# Editing a nanobody against a HicA family toxin

The starting design was a 118-residue nanobody modelled against a HicA family toxin from a type II toxin-antitoxin system of Actinomycetota.

Target sequence, possibly a single domain: MNPVETKRIRKILKAKGCTMTQAKGSHEKWTTSGGLSDTIVAGDREQSPGLLRNIQTVFEPEFGAKWLEKELGR

Starting nanobody: EVQLVESGGGLVQPGGSLRLSCAASGYTVSDYPNGWYRQAPGKGREFVAAIFINGRTNYADSVKGRFTISRDNSKNTVYLQMNSLRAEDTAVYYCAAADLTRGTFDYWGQGTQVTVSS

Modelled complex:
């Protein structure tokens, strides 16, 4: 995956039914309706490929294989 | 072909500890995401913990700091170490494994009862 604008990642997560809480520093914690959670770096304009792969992996048990790549290719 | 068998449940006093085991067959536990869920009487199934292929873990806020998910590749087994148990932890605990193609938690054990009572 390539770097992706933070605002686009927020839109995708909201559309998947995730909710956000502020974490310490410039991080945001995003939680799925099923209870899985991970963080993004809210202070960065873009999220790194490594962070995006981690989020895809963590939420995969709820959203399915390669779900984030599929959302980004829309 | 994938089979998951939970064990290690039982009756324990508040503040006590239990370790749940999930013996897996039909796959290698280190190659798949695995999780623990629980269901208390009159409630829906609730996420507890997950461990991912890269070793990263995820916990429900209600158990963070008290429960630890782990795996032992030599025994092909996933564990849930439960410390500082409370009455609210009383539930049937299920282990789950992801399907390789779909990625979702599709495989489930039959469950093991944990009861926390004074």
């Amino acid at each position: 995956m390539n770097p992706v604008e933070t605002k686009r990642i927020r839109k995708i997560l909201k559309a998947k039914g995730c909710t956000m809480t502020q974490a310490k520093g410039s991080h945001e914690k995003w939680t799925t309706s099923g209870g899985l959670s991970d963080t993004i770096v809210a202070g960065d304009r873009e999220q790194s490929p490594g962070l995006l792969r981690n989020i895809q992996t963590v939420f995969e048990p709820e959203f399915g294989a390669k779900w984030l790549e599929k959302e980004l290719g829309r | 072909e994938v089979q998951l068998v939970e064990s290690g449940g039982g009756l324990v006093q508040p503040g006590g500890s239990l370790r749940l085991s999930c013996a897996a067959s039909g796959y290698t536990v280190s190659d798949y995401p695995n999780g623990w869920y629980r269901q208390a009487p009159g409630k829906g199934r609730e996420f507890v913990a997950a461990i991912f292929i890269n070793g990263r873990t995820n916990y429900a806020d209600s158990v963070k700091g008290r429960f630890t998910i782990s795996r032992d590749n030599s025994k092909n087994t996933v564990y849930l170490q439960m410390n500082s148990l409370r009455a609210e932890d009383t539930a049937v605990y299920y282990c789950a494994a992801a399907d390789l193609t779909r990625g979702t938690f599709d495989y489930w054990g039959q469950g093991t009862q944990v009861t926390v009572s004074s």

Numbering is sequential along each chain, with no antibody scheme. All structures and effects here were computed, and none was confirmed by experiment.

The nanobody's CDR2 residue F52 and CDR3 residues T104 and F105 gathered around P61 on a target helix, with F52 also reaching target V58. The backbones of binder F105 and R102 hydrogen-bonded to those of target P61 and A65, respectively. Along a target strand, framework F47 rested on G35 and L36, and CDR2 residue N58 hydrogen-bonded to the S37 backbone. Binder R56 formed a salt bridge with target D38, and binder D61 formed another with target K29, which also lay near the like charge of binder K64.

Each round edited the baseline, the best design up to that point. Edits were carried forward only where stated.

## Round 1: G103->M

Binder G103, in CDR3, grazed target E60, P61 and A65. With methionine there, computed binding went down, and the model could not place the nanobody confidently. A long side chain may not fit where the loop runs so near the target.

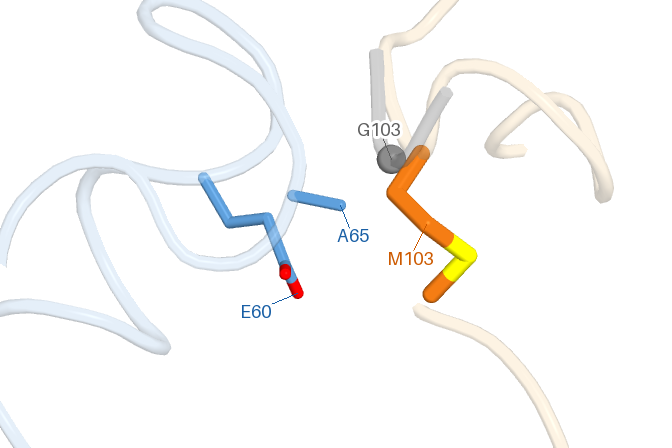
G103->M overlaid on the baseline pose near target E60 and A65, with the old side chain gray, the new one orange and target residues blue. Each close-up shows one of several predicted models, with close polar atoms joined by dashes; the description keeps to bonds found in a majority of the models.

## Round 2: P33->V and R56->F

Binder P33, in CDR1, had no steady contact, while R56 paired with target D38. Computed binding was essentially unchanged, so the baseline stayed. In a shifted pose, V33 met target L36, binder L100 reached target G35, and F56 held no lasting contact. The new nonpolar contacts may have offset the lost salt bridge.

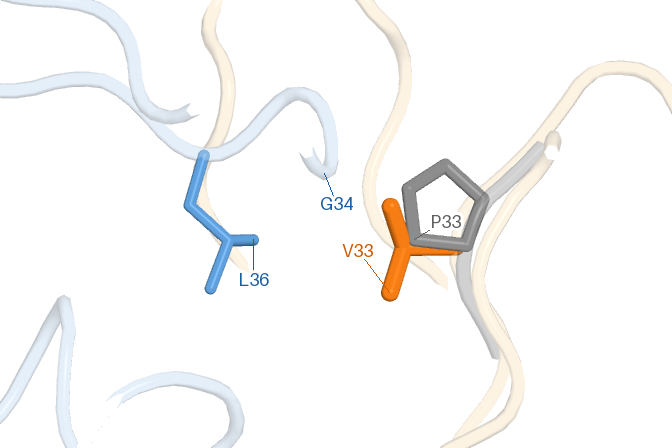
P33->V near target G34 and L36, with the old binder overlaid on the new pose.

## Round 3: F52->I and R56->I

Binder F52 lay against target V58 and P61, and R56 bridged to target D38. The double isoleucine variant ranked lower and had no reliable pose. Losing a ring and a charge together may have loosened CDR2's hold, though neither edit was isolated.

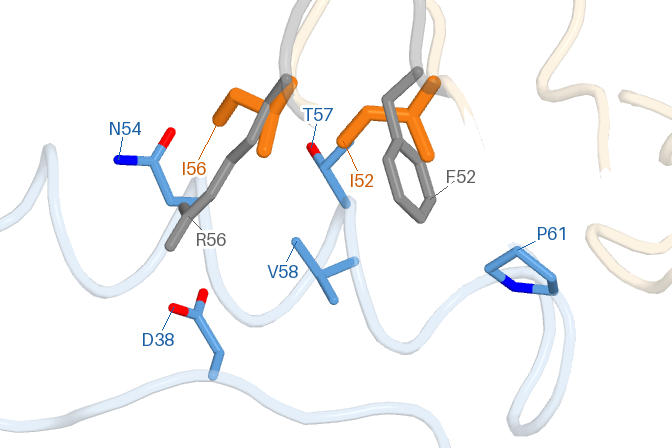
F52->I and R56->I overlaid on the baseline pose near target D38, V58 and P61.

## Round 4: F52->Y and R56->L

Here the ring covering target V58 and P61 gained a hydroxyl, and the partner of target D38 became leucine. The predicted effect was negative, and the placement was uncertain. The hydroxyl may have suited that nonpolar patch poorly, or the missing charge may have mattered.

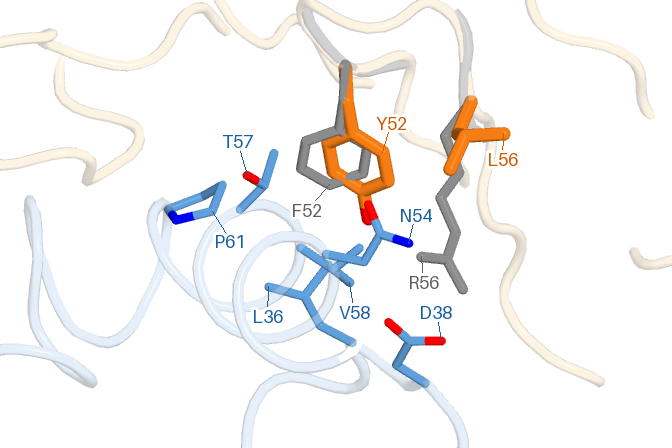
F52->Y and R56->L overlaid on the baseline pose near target D38, V58 and P61.

## Round 5: Y32->N and N54->Q

Neither binder Y32, in CDR1, nor binder N54, in CDR2, touched the target steadily. The variant was superior by the score and became the baseline, carrying both edits forward. N32 and Q54 made no steady contacts either, so contacts did not explain the gain.

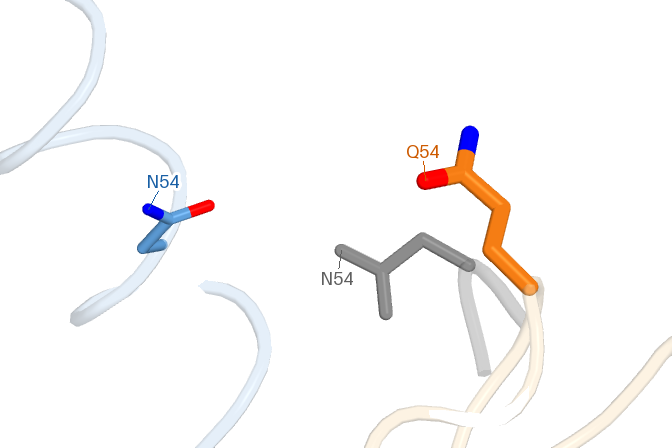
The binder's N54->Q edit, shown with the target's own N54.

## Round 6: P33->A and F52->L

In this baseline, binder P33 brushed target P61, and F52 covered target T57, V58 and P61. Computed binding fell sharply, leaving no dependable pose. Added CDR1 flexibility or reduced coverage of the helix could have contributed in this background.

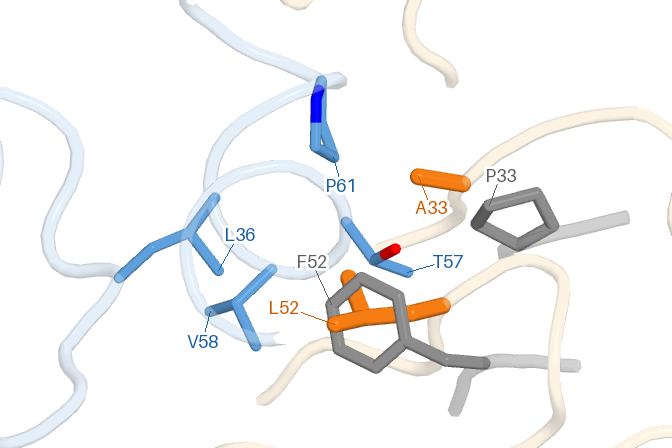
F52->L and P33->A near target L36, T57, V58 and P61.

## Round 7: R102->N and F105->Y

Binder R102 and F105 made the backbone hydrogen bonds to target A65 and P61, and the F105 ring also leaned on P61. The pair was predicted to diminish binding greatly, and the pose became unclear. Both replacements could in principle keep those bonds, which suggests that side chains here influence loop shape or packing.

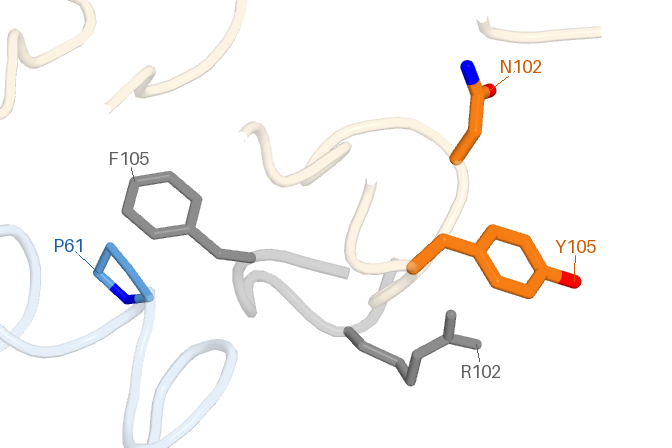
R102->N and F105->Y overlaid on the baseline pose near target P61.

## Round 8: T101->P and R102->Y

Binder T101 lightly touched target A65, to which R102 was hydrogen-bonded through the backbone. This variant ranked far lower and could not be placed with confidence. Proline restricts the backbone and may have bent CDR3 away from the target loop, although the tyrosine could also have been responsible.

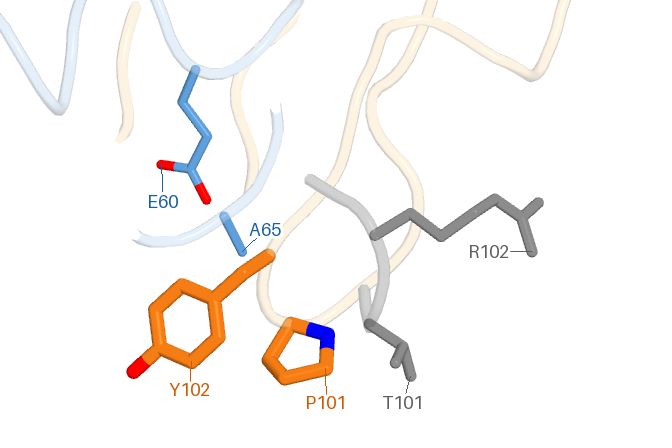
R102->Y and T101->P overlaid on the baseline pose near target E60 and A65.

## Round 9: N58->T and F105->E

Binder N58 hydrogen-bonded to the target S37 backbone, and F105 held target P61 through both ring and backbone. The predicted effect was strongly negative, with no trustworthy pose. Threonine may have been too short to reach the strand, and glutamate would bring negative charge to a helix already bearing target E60 and E62.

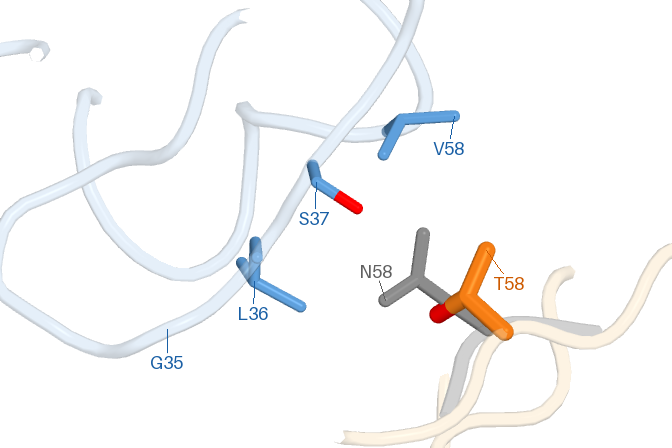
N58->T overlaid on the baseline pose near target G35, L36, S37 and V58.

## Round 10: F52->V and G103->A

Binder F52 spanned target T57, V58 and P61, while G103 skimmed target E60, P61 and A65. The result was far inferior by the score, and its position was unresolved. Valine may have reached too little of the helix, or even a methyl group may have crowded position 103.

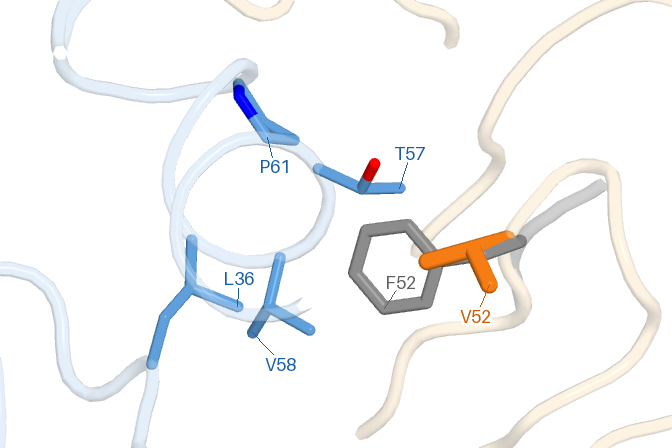
F52->V overlaid on the baseline pose near target L36, T57, V58 and P61.

## Round 11: F52->L

The ring over target T57, V58 and P61 was replaced by leucine alone. Computed binding went down steeply, and no convincing pose emerged. This edit was therefore enough for a loss like that of round 6. With these neighbouring residues, the binder apparently relied on the ring's broader surface.

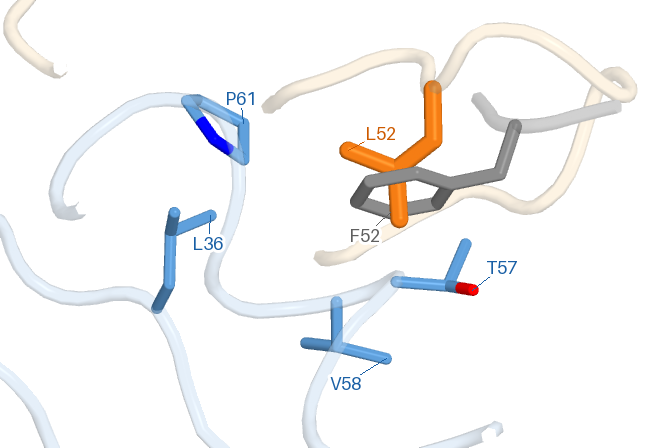
F52->L near target L36, T57, V58 and P61.

## Round 12: F105->L

Binder F105 lay on target P61 and hydrogen-bonded to its backbone. Leucine ranked much lower, without a credible placement. Aromatic rings stack well on proline, and a branched aliphatic side chain probably could not provide the same support.

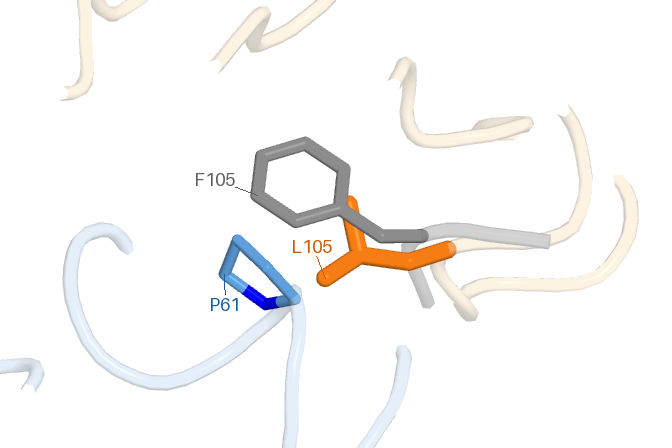
F105->L overlaid on the baseline pose near target P61.

## Round 13: R56->Y and G103->I

Binder R56 now rested against target N54, and G103 lay just within reach of target E60, P61 and A65. The edits were predicted to diminish binding severely, and the model lost confidence in the pose. Crowding at 103 would fit round 1, though the tyrosine's share was unknown.

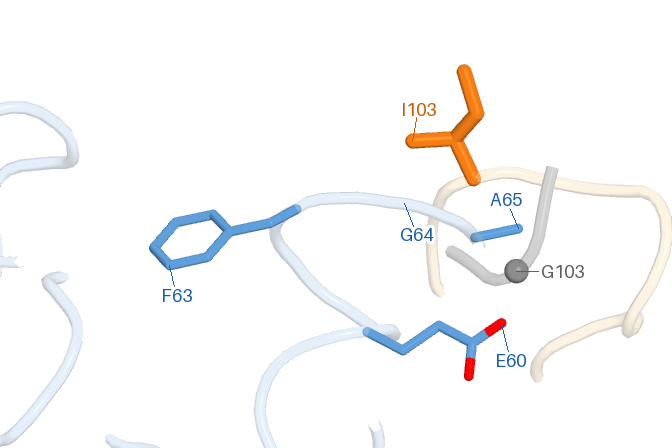
G103->I overlaid on the baseline pose near target E60, F63, G64 and A65.

## Round 14: I53->R

Binder I53, in CDR2, had no stable target contact. With arginine, computed binding went up, and this variant became the baseline. R53 made light contact with target E60. Its long, positively charged side chain probably complemented that acidic spot on the helix, as isoleucine could not.

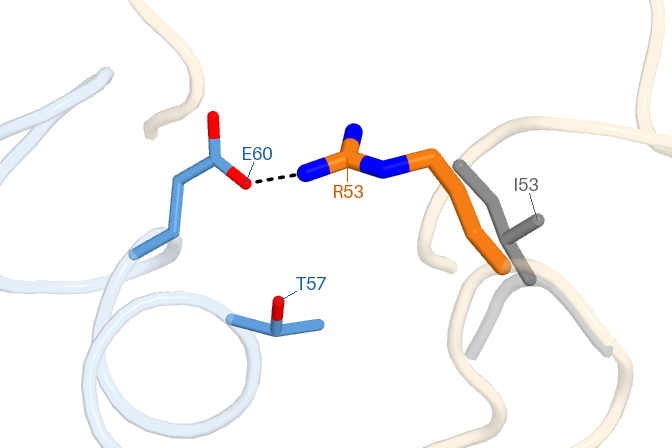
I53->R near target T57 and E60.

## Round 15: G103->V

Binder G103 still grazed target E60, P61 and A65. Valine alone had a large negative predicted effect and left the pose in doubt. As with methionine, the likely cause was too little room, or a backbone turn that only glycine adopts easily.

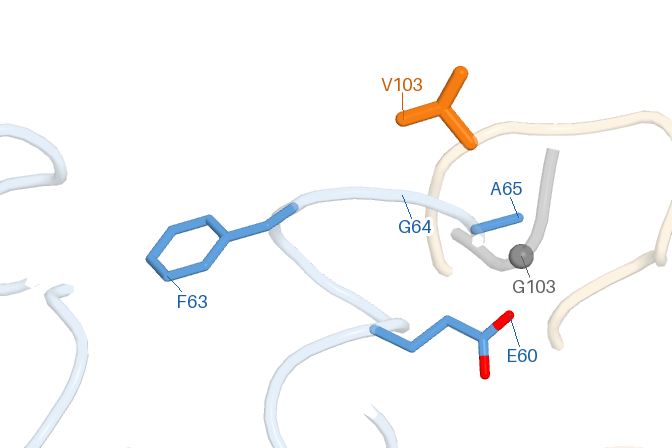
G103->V overlaid on the baseline pose near target E60, F63, G64 and A65.

## Round 16: R102->Y and G103->L

Binder R102 supplied the backbone bond to target A65, and G103 passed close to target E60, P61 and A65. The variant ranked far below the baseline, with no settled pose. Bulk at 103 may have displaced the adjacent bond, but the two effects could not be separated.

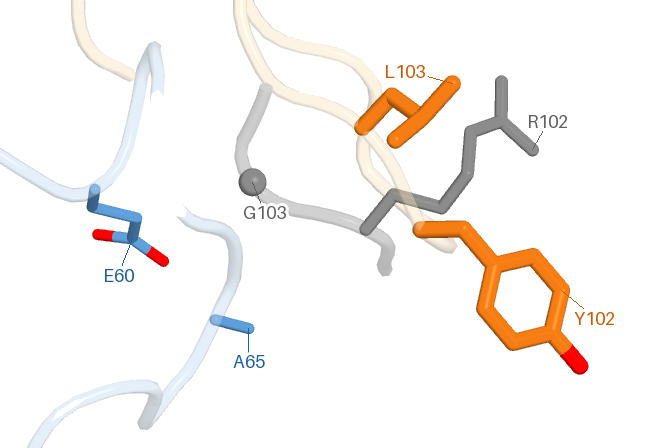
G103->L and R102->Y overlaid on the baseline pose near target E60 and A65.

## Round 17: A50->D and R102->G

Binder A50, in CDR2, just reached target L36, while R102 bonded to the target A65 backbone. Computed binding dropped heavily, and the placement was unreliable. Aspartate would put a charge beside a nonpolar leucine, and glycine could loosen CDR3; either might account for the drop.

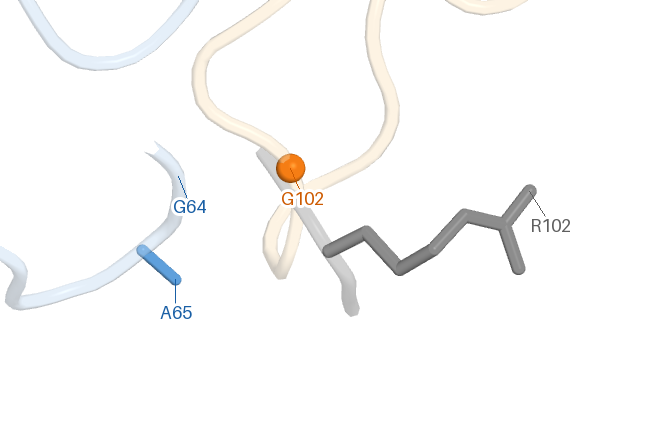
R102->G overlaid on the baseline pose near target G64 and A65.

## Round 18: F52->L and L100->T

Binder F52 covered target T57, V58 and P61, and L100, in CDR3, had no steady contact. Together the edits were predicted to boost binding, and both entered the baseline. L52 kept target V58 and P61, while T100 made no lasting contact. Binder R53 now lay firmly against target E60, and binder N58 against target L36.

The same leucine had ranked far lower in round 11, before R53 and T100 were present. A smaller side chain may have let CDR2 settle closer once R53 could engage the helix, but T100's contribution was not isolated.

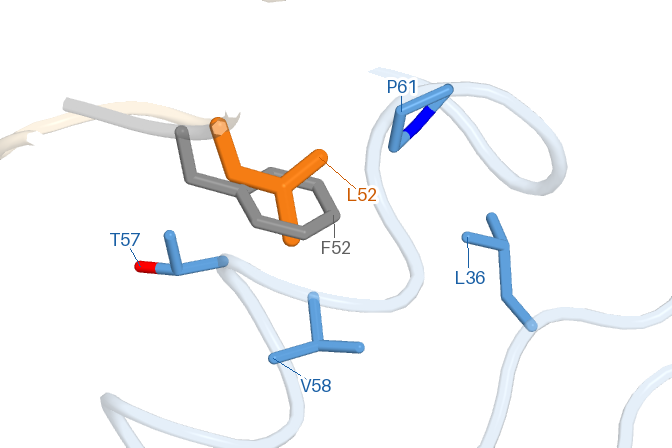
F52->L near target L36, T57, V58 and P61.

## Round 19: L52->S and G103->R

Binder L52 sat on target V58 and P61, and G103 brushed target E60, P61 and A65. The variant proved markedly inferior by the score and lacked a clear pose. Serine would give up nonpolar contact, and arginine probably did not fit at 103, despite the nearby target E60.

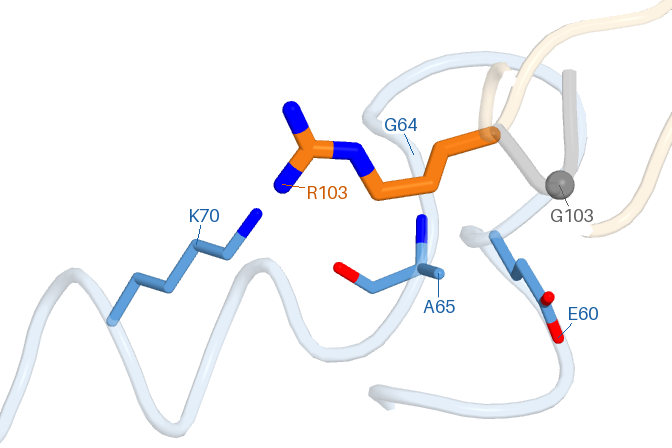
G103->R overlaid on the baseline pose near target E60, G64, A65 and K70.

## The final design

The best design came from round 18 and carried Y32->N, F52->L, I53->R, N54->Q and L100->T.

Final nanobody: EVQLVESGGGLVQPGGSLRLSCAASGYTVSDNPNGWYRQAPGKGREFVAAILRQGRTNYADSVKGRFTISRDNSKNTVYLQMNSLRAEDTAVYYCAAADTTRGTFDYWGQGTQVTVSS

It ranked far higher than the start, with a confidently predicted interface. Binder R53 formed a salt bridge with target E60, and binder R56 hydrogen-bonded to target N54 in place of its original pairing with target D38. The starting framework and CDR3 contacts remained.

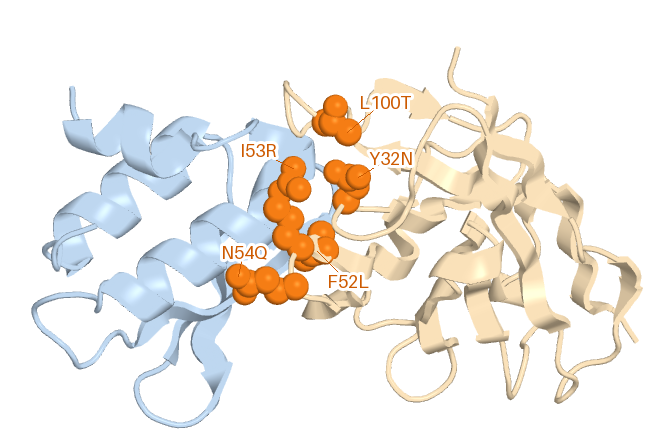
The final complex, with the target pale blue, the binder pale orange and side chains that differ from the start as orange spheres.

## What the target wants from a binder

The predictions favored a nonpolar hold around target P61 and V58. That meant phenylalanine at binder 105, supported by T104, and a sizeable hydrophobic residue at 52, where leucine was favored only alongside R53 and T100. They also favored a long, positive side chain at binder 53, facing target E60.

In CDR3, the models favored glycine at 103 and intact backbone bonds from binder 102 and 105 to target A65 and P61. Keeping R102 looked prudent, although it was never changed alone. Binder F47 and N58 on the target's G35 to S37 strand, and binder D61 opposite target K29, persisted in the final interface, but their individual worth was untested.

The predictions argued against adding a side chain at 103 or replacing F105 and, less directly, against small or polar residues at 52. They also suggested judging each edit together with the rest of the sequence, since the same leucine accompanied a large predicted loss in one background and a gain in another.